The target was a Eucalyptus bifunctional inhibitor/plant lipid transfer protein/seed storage helical domain-containing protein, possibly a single domain of it.

Target sequence: MTRKGPSPLVTSLLVTALILSSQLAPRVEAVCDASRLLPCLPAFGSPYVQPTAECCGRLKEQQPCLCDFMKDPRYRKYVDSPRAKEILQTCQIPYPRC

Starting nanobody, numbered sequentially: QVQLQESGGGLVQPGGSLRLSCAASGSTDSILIMGWYRQPPGKQREWVATIFSDGTTHYADSVKGRFAISRDNAKNTVYLQMNDLKPEDTAVYYCNADTETDFSWGQGTQVTVSS

Predicted starting complex, target first:
């Protein structure tokens, strides 16, 4: 009974491509993860609570994703609001152009 | 529009356990996310744990492996099981509910871990 599969060359190319894609890709974890912003919620809930260093760091990490978060009803108010602009300014993060 | 009632706080020895409860009432169908935050003495309120409507959970690094958040959808109640408590866990614990248009905070329940 012969083994059924692609030729050794095709198999090698597919395996090499998969390995190279994994090694060349940045960390394959999703860059956009709104749960990373959960430390910021106290600052949104009160103008007297300043964003912590952790909150600001997470906003900088997620900065490329802020427009995508604006589309999610769970997170829109945390990007598209006057308080969001204040928090981003305090963290020295430019407000996104969407 | 959503009201939150925390309970279960108290005084506990280091290494002990405590279970907090947060009952939600009002427009509870609009709740997307529930969670726990805490305010240690003289510090800002900080995130502890969150549970999404699909059951997904997230934890702050300082409590991972010691705290567990869970939800009873039939009762609209969220729990925080706190194990291996340490003096630095001393804080007022606040429940939070996040809706599409707003979010709500409870009034807090005191947890004190003293040797």
């Amino acid at each position: 009974m012969t083994r059924k599969g692609p030729s050794p060359l095709v198999t090698s190319l597919l395996v090499t491509a998969l390995i190279l894609s994994s090694q060349l890709a940045p960390r394959v974890e999703a860059v956009c993860d709104a749960s990373r912003l959960l430390p910021c919620l106290p600052a949104f809930g009160s103008p007297y609570v300043q964003p912590t260093a952790e909150c600001c760091g997470r906003l900088k990490e997620q900065q490329p994703c802020l427009c995508d978060f604006m589309k999610d009803p769970r997170y829109r108010k945390y990007v598209d609001s006057p308080r969001a602009k204040e928090i981003l300014q305090t963290c020295q993060i430019p407000y996104p152009r969407c | 529009q959503v009201q939150l009632q925390e309970s279960g706080g108290g005084l506990v020895q280091p290494g002990g356990s405590l279970r907090l409860s947060c009952a939600a009432s009002g427009s509870t169908d609009s709740i997307l996310i529930m969670g726990w935050y805490r305010q240690p003495p003289g510090k800002q309120r900080e995130w502890v744990a969150t549970i999404f409507s699909d059951g997904t959970t997230h934890y702050a690094d300082s409590v991972k492996g010691r705290f567990a958040i869970s939800r009873d959808n039939a009762k609209n109640t969220v729990y925080l099981q706190m194990n291996d408590l340490k003096p630095e866990d001393t804080a007022v614990y606040y429940c939070n509910a996040d809706t599409e248009t707003d979010f709500s905070w409870g009034q807090g329940t005191q947890v004190t871990v003293s040797s």

All structures and changes in binding described here were computed, not measured.

## Positions 96 and 102

When asparagine 96 to aspartate and aspartate 102 to serine were introduced into the starting design, predicted binding weakened. These CDR3 residues had only grazed the target's Leu41 and Lys77, respectively. The variant could not be placed reliably, so the cause was unclear, and the start remained the incumbent.

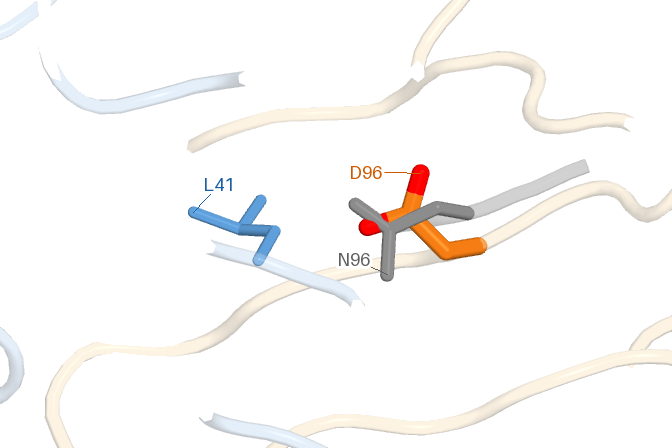
Asparagine 96 to aspartate near Leu41, with the old side chain gray, the new one orange and target residues blue. Throughout, dashed lines are the polar contacts of just the one model drawn; the text goes by what most predictions agree on, which may be fewer bonds.

## Positions 32 and 103

With leucine 32 to asparagine and phenylalanine 103 to leucine, modelled engagement with the target intensified. In CDR1, Asn32 loosened the contact with the target's Arg74. In CDR3, Leu103 traded the target's Phe44, Lys77 and Tyr78 for Leu41, while framework Tyr37 settled against target Leu38. The smaller side chain may have allowed closer seating, though neither substitution was isolated. Both were carried forward.

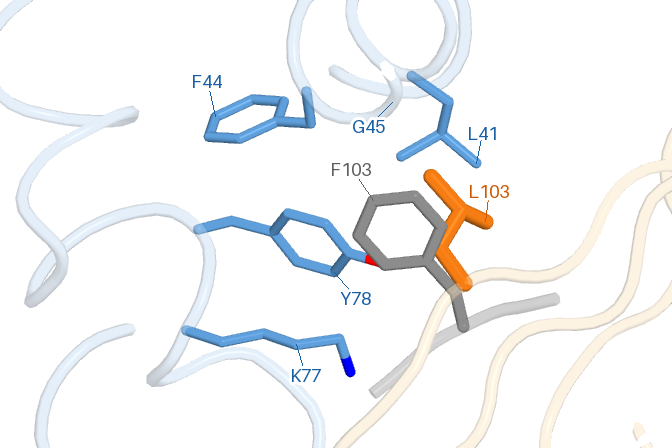
Phenylalanine 103 to leucine among target Leu41, Phe44, Lys77 and Tyr78.

## Positions 100 and 103

It seemed that glutamate 100 to aspartate with leucine 103 to phenylalanine left predicted affinity lower. Glu100 had rested on the target's Pro73 and made a backbone hydrogen bond to its Lys77, which Asp100 merely brushed. Phe103 added target Phe44, Gly45 and Tyr78, but framework Tyr37 and Trp105 lost their packing against target Leu38 and Leu41, respectively. The incumbent stayed.

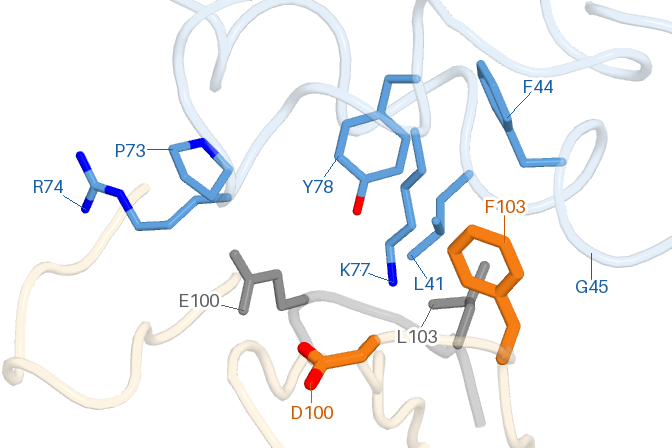
Leucine 103 to phenylalanine and glutamate 100 to aspartate, with target Leu41, Phe44, Pro73 and Lys77.

## Positions 52 and 98

When phenylalanine 52 to asparagine and aspartate 98 to tryptophan were introduced, predicted binding weakened sharply, and no dependable complex emerged. In CDR2, Phe52 had lain against the target's Ser35. In CDR3, Asp98 had formed a salt bridge with target Lys77 and a hydrogen bond to Tyr78. Bulky, neutral tryptophan cannot reproduce that pairing, a plausible reason for the loss.

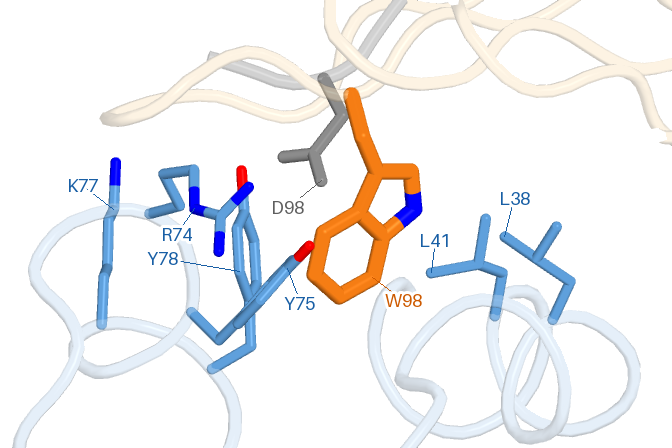
Aspartate 98 to tryptophan near target Lys77 and Tyr78.

## Position 33

The isoleucine 33 to tryptophan variant's predicted engagement intensified. Ile33, in CDR1, had made no lasting contact, whereas Trp33 reached the target's Leu38 and Tyr78. The broad ring probably covered hydrophobic surface that isoleucine had left unused. This variant became the incumbent.

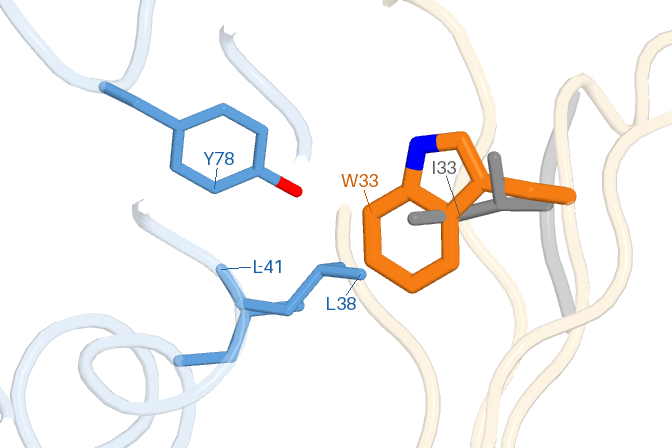
Isoleucine 33 to tryptophan beside target Leu38, Leu41 and Tyr78.

## Positions 98 and 99

Aspartate 98 to valine with threonine 99 to phenylalanine left expected affinity far lower, with the binding position uncertain. Valine could replace neither of Asp98's polar bonds to the target's Lys77 and Tyr78. Thr99 had bonded to Lys77 through its backbone, which a large ring might also have disturbed.

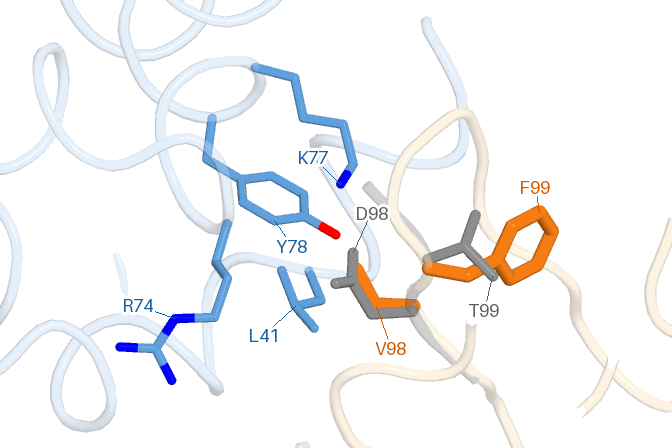
Aspartate 98 to valine and threonine 99 to phenylalanine, laid onto the earlier design's pose near target Lys77 and Tyr78.

## Positions 98 and 100

When aspartate 98 to glutamine and glutamate 100 to leucine entered the incumbent, predicted binding fell steeply and no trustworthy pose was found. Glutamine can hydrogen bond but cannot form Asp98's salt bridge. Together the substitutions removed two negative charges near the target's Arg74 and Lys77, which probably suited that basic patch poorly.

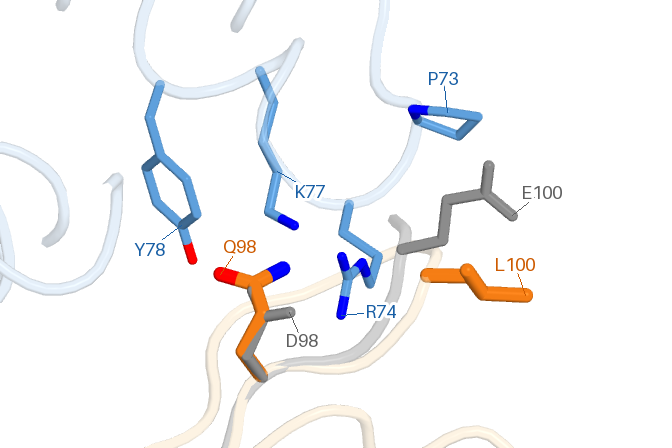
Aspartate 98 to glutamine and glutamate 100 to leucine, laid onto the earlier design's pose near target Pro73, Arg74 and Lys77.

## Positions 102 and 103

With aspartate 102 to leucine and leucine 103 to glycine, modelled engagement faded markedly. Leu102 gained packing against the target's Gly45, Lys77 and Tyr78, but Gly103 had no side chain to cover Leu41. Farther away, the binder's Phe52 lost target Ser35, and its His58 lost a hydrogen bond there while gaining target Leu38. The binder had apparently shifted, so the new contacts came at a cost.

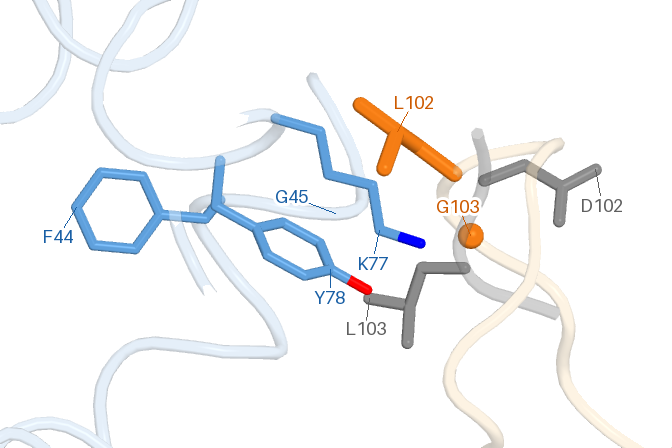
Aspartate 102 to leucine and leucine 103 to glycine near target Gly45, Lys77 and Tyr78, with the old binder laid onto the new pose.

## Positions 99 and 100

It appeared that threonine 99 to glutamate with glutamate 100 to glutamine left predicted affinity much lower. Both backbone bonds to the target's Lys77 survived, but position 100 lost target Pro73, Asp98 lost its packing against target Tyr78, and Trp105 left target Leu41. Moving the charge one residue along may have unsettled CDR3.

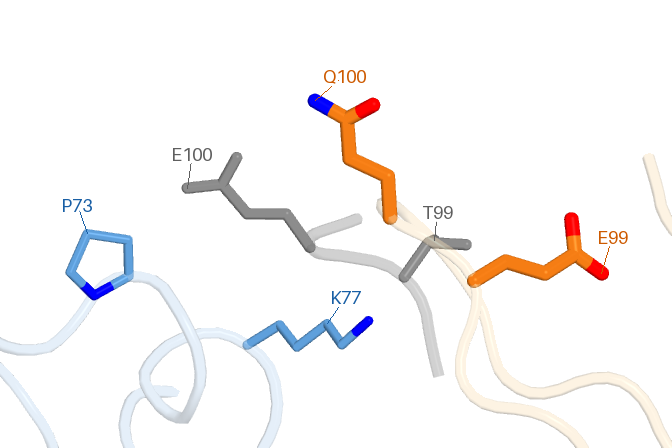
Threonine 99 to glutamate and glutamate 100 to glutamine, with target Pro73 and Lys77.

## Position 100

When glutamate 100 to arginine was introduced alone, predicted binding weakened greatly, and the complex could not be modelled with confidence. The substitution reversed the charge of a residue that had touched the target's Pro73 and Lys77, so repulsion from that basic region was a reasonable explanation.

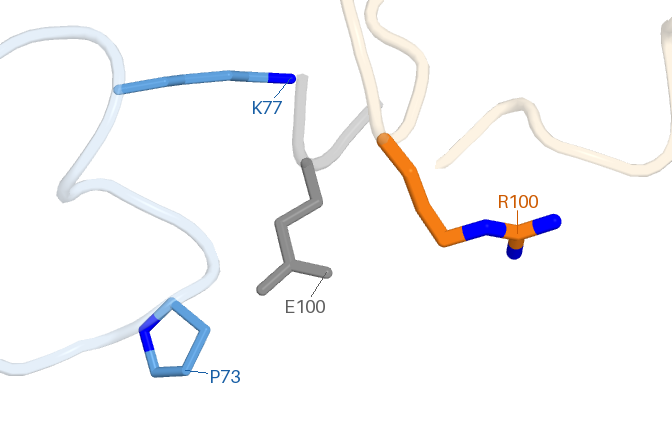
Glutamate 100 to arginine near target Pro73 and Lys77.

## Positions 52 and 100

The variant combining phenylalanine 52 to valine with glutamate 100 to arginine showed fading engagement in the prediction. Val52 no longer reached the target's Ser35, His58 lost its hydrogen bond there, and Arg100 only skimmed target Pro73 and Lys77. The contacts did not explain why this pair fared less badly than arginine alone.

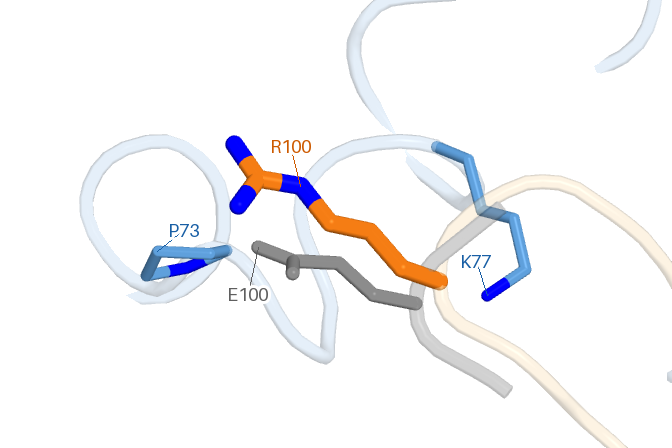
Glutamate 100 to arginine in the paired variant, with target Pro73 and Lys77.

## Position 100

Glutamate 100 to aspartate, by itself, left computed affinity lower. Asp100 kept the charge but lost the target's Pro73 and the backbone bond to Lys77, and the binder's His58 again lost its bond to target Ser35. Glutamate's length therefore seemed to matter as well as its charge. The Trp33 variant remained the incumbent.

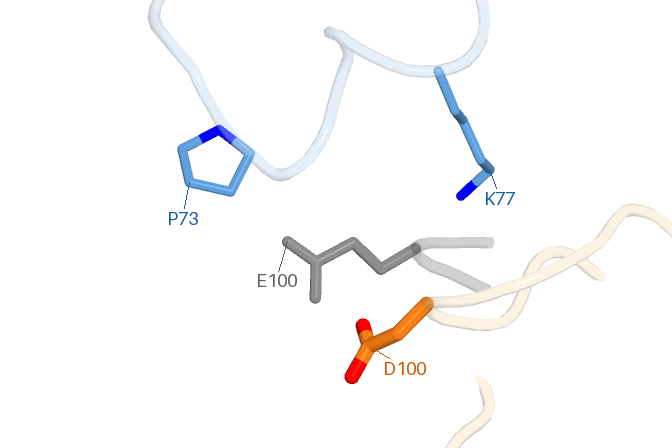
Glutamate 100 to aspartate beside target Pro73 and Lys77.

## Positions 58 and 103

When histidine 58 to lysine and leucine 103 to isoleucine were introduced, predicted binding improved. Lys58, in CDR2, still lay against the target's Ser35 but exchanged the hydrogen bond for a salt bridge with the target's Asp33. Ile103 moved from target Leu41 to the rings of Phe44 and Tyr78. Either the charge pair or the hydrophobic fit could have helped, and both substitutions were kept.

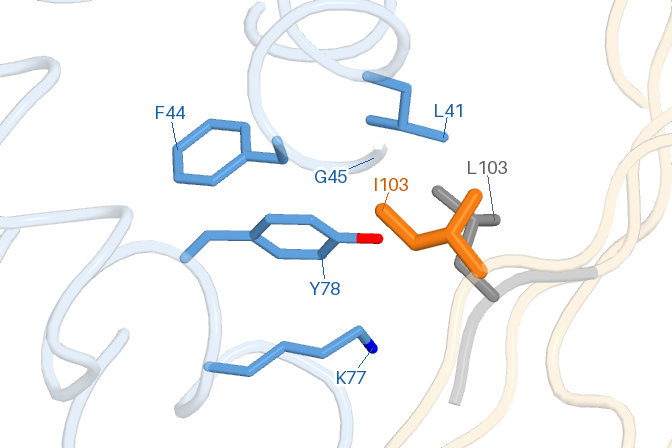
Leucine 103 to isoleucine among target Leu41, Phe44 and Tyr78.

## Position 100

On the new incumbent, the glutamate 100 to arginine variant's predicted engagement faded. Arg100 lost the target's Pro73 and kept only a glancing contact with Lys77 in place of the backbone bond. A positive charge again appeared to suit this region poorly.

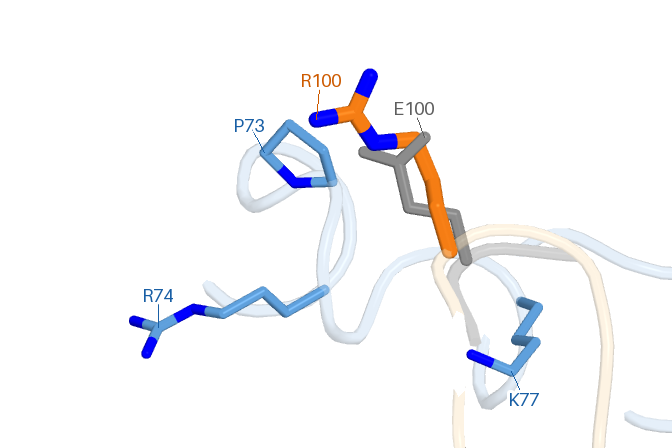
Glutamate 100 to arginine near target Pro73, Arg74 and Lys77.

## Positions 50 and 101

It seemed that threonine 50 to leucine with threonine 101 to tyrosine left predicted affinity far lower, without a reliable pose. Thr50, in CDR2, had sat against the target's Leu38, while Thr101, in CDR3, had scarcely met target Lys77. Both replacements were larger, so crowding was possible at either site.

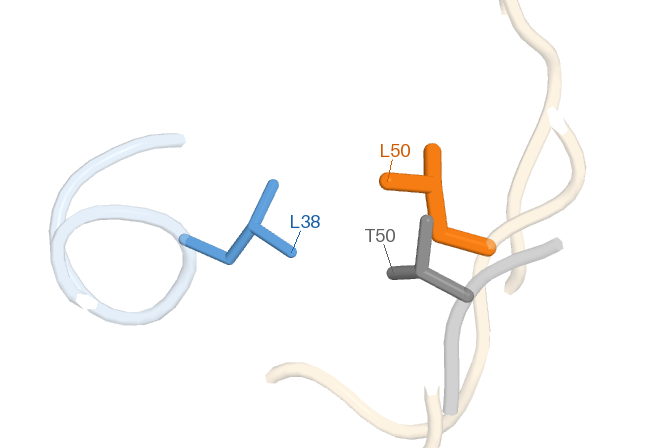
Threonine 50 to leucine beside target Leu38.

## Positions 32 and 96

When asparagine 32 to threonine and asparagine 96 to tyrosine were introduced, modelled binding weakened substantially. Thr32 lost the contact that Asn32 made with the target's Arg74 in the incumbent, while Tyr96 turned a light touch on target Leu41 into full packing. These contacts did little to explain so large a drop.

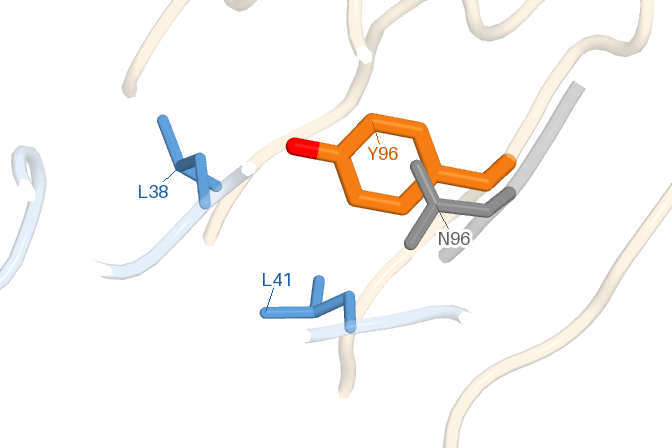
Asparagine 96 to tyrosine near target Leu38 and Leu41.

## Positions 50 and 99

With threonine 50 to lysine and threonine 99 to methionine, predicted engagement faded severely, and the binder's placement was uncertain. Lysine put a long, charged side chain where threonine had met the target's hydrophobic Leu38. That mismatch may have contributed, as may a disturbance of position 99's backbone bond to target Lys77.

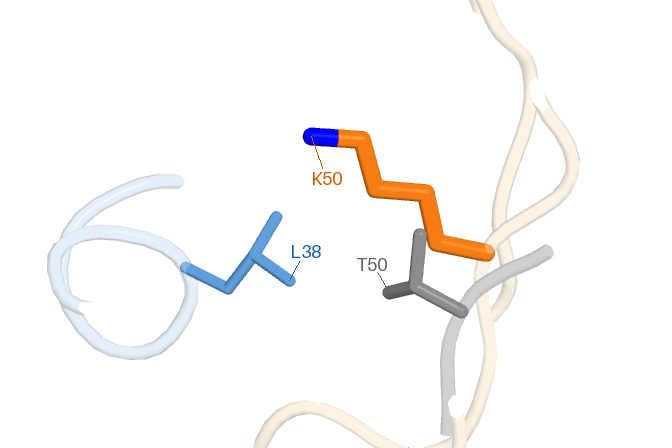
Threonine 50 to lysine beside target Leu38.

## Positions 32 and 99

Asparagine 32 to aspartate with threonine 99 to glutamate left expected affinity much lower. Neither acid formed a salt bridge: Asp32 only brushed the target's Arg74, and Glu99 simply kept the backbone bond to Lys77. The binder's Trp33 and Ile103 gained target Leu41, but Trp33 lost target Tyr75 and Tyr78, and Phe52 lost target Ser35. Extra negative charge near the basic patch was evidently not enough.

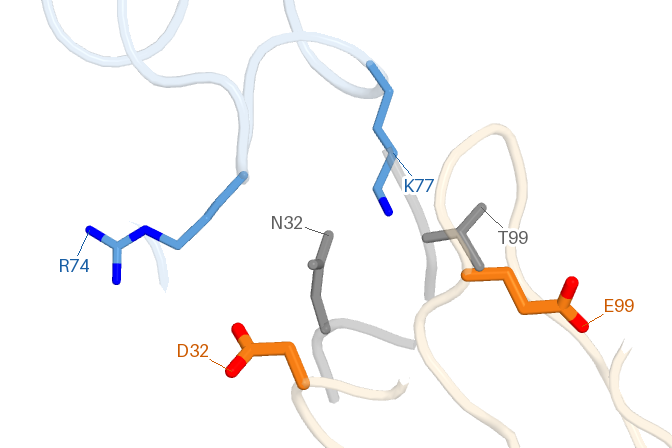
Asparagine 32 to aspartate and threonine 99 to glutamate, with target Arg74 and Lys77.

## Positions 33 and 102

When tryptophan 33 to phenylalanine and aspartate 102 to threonine were introduced, predicted binding improved. Phe33 kept the target's Leu38 and exchanged Tyr75 and Tyr78 for Leu41, while Thr102, like aspartate, only grazed target Lys77. The smaller ring may have fitted the leucines better, though the substitutions were not separated. Both were carried forward.

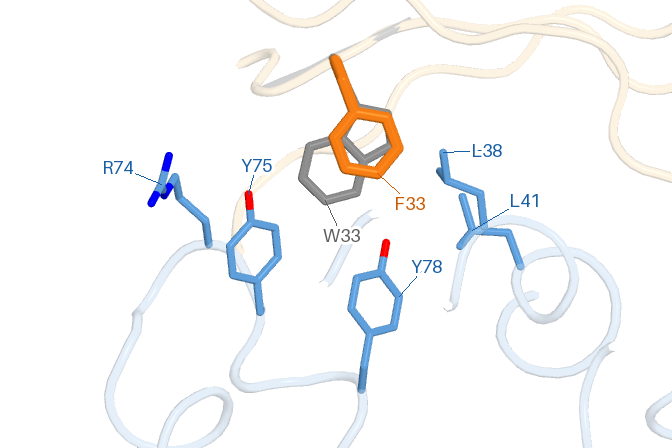
Tryptophan 33 to phenylalanine among target Leu38, Leu41, Tyr75 and Tyr78.

## What the predictions favored

That variant was the best overall, with a confidently modelled interface and predicted binding far better than the start's. It differed from the start at Asn32, Phe33, Lys58, Thr102 and Ile103.

Final sequence: QVQLQESGGGLVQPGGSLRLSCAASGSTDSINFMGWYRQPPGKQREWVATIFSDGTTKYADSVKGRFAISRDNAKNTVYLQMNDLKPEDTAVYYCNADTETTISWGQGTQVTVSS

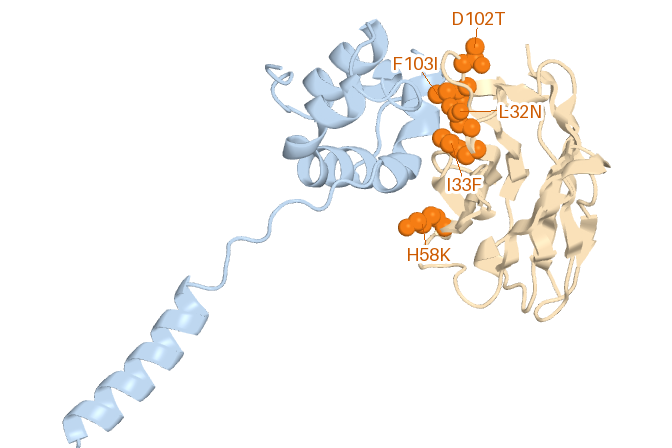
The final complex, with the target pale blue, the binder pale orange and side chains that differ from the start as orange spheres.

The predictions favored hydrophobic cover for the target's helical Leu38, Pro39, Leu41 and Pro42. An aromatic ring at binder position 33 supplied part of it, alongside framework Tyr37, Trp47 and Trp105, which were never varied. A medium-sized aliphatic residue at 103 suited the neighboring surface, with isoleucine reaching target Phe44, Lys77 and Tyr78.

Charge was favored in specific places: binder Asp98 against target Lys77 and Tyr78, Glu100 beside target Pro73, and Lys58 opposite target Asp33. Only position 100 among these was tested alone, and it appeared to need both glutamate's length and its charge.

The models also favored keeping binder Thr50, Phe52, Asn96 and Thr99, although these were only ever changed in pairs. Changes to avoid included arginine at 100, loss of the acid at 98, larger residues at 50 or 99, and glycine at 103. New local contacts tended not to pay when packing elsewhere was lost.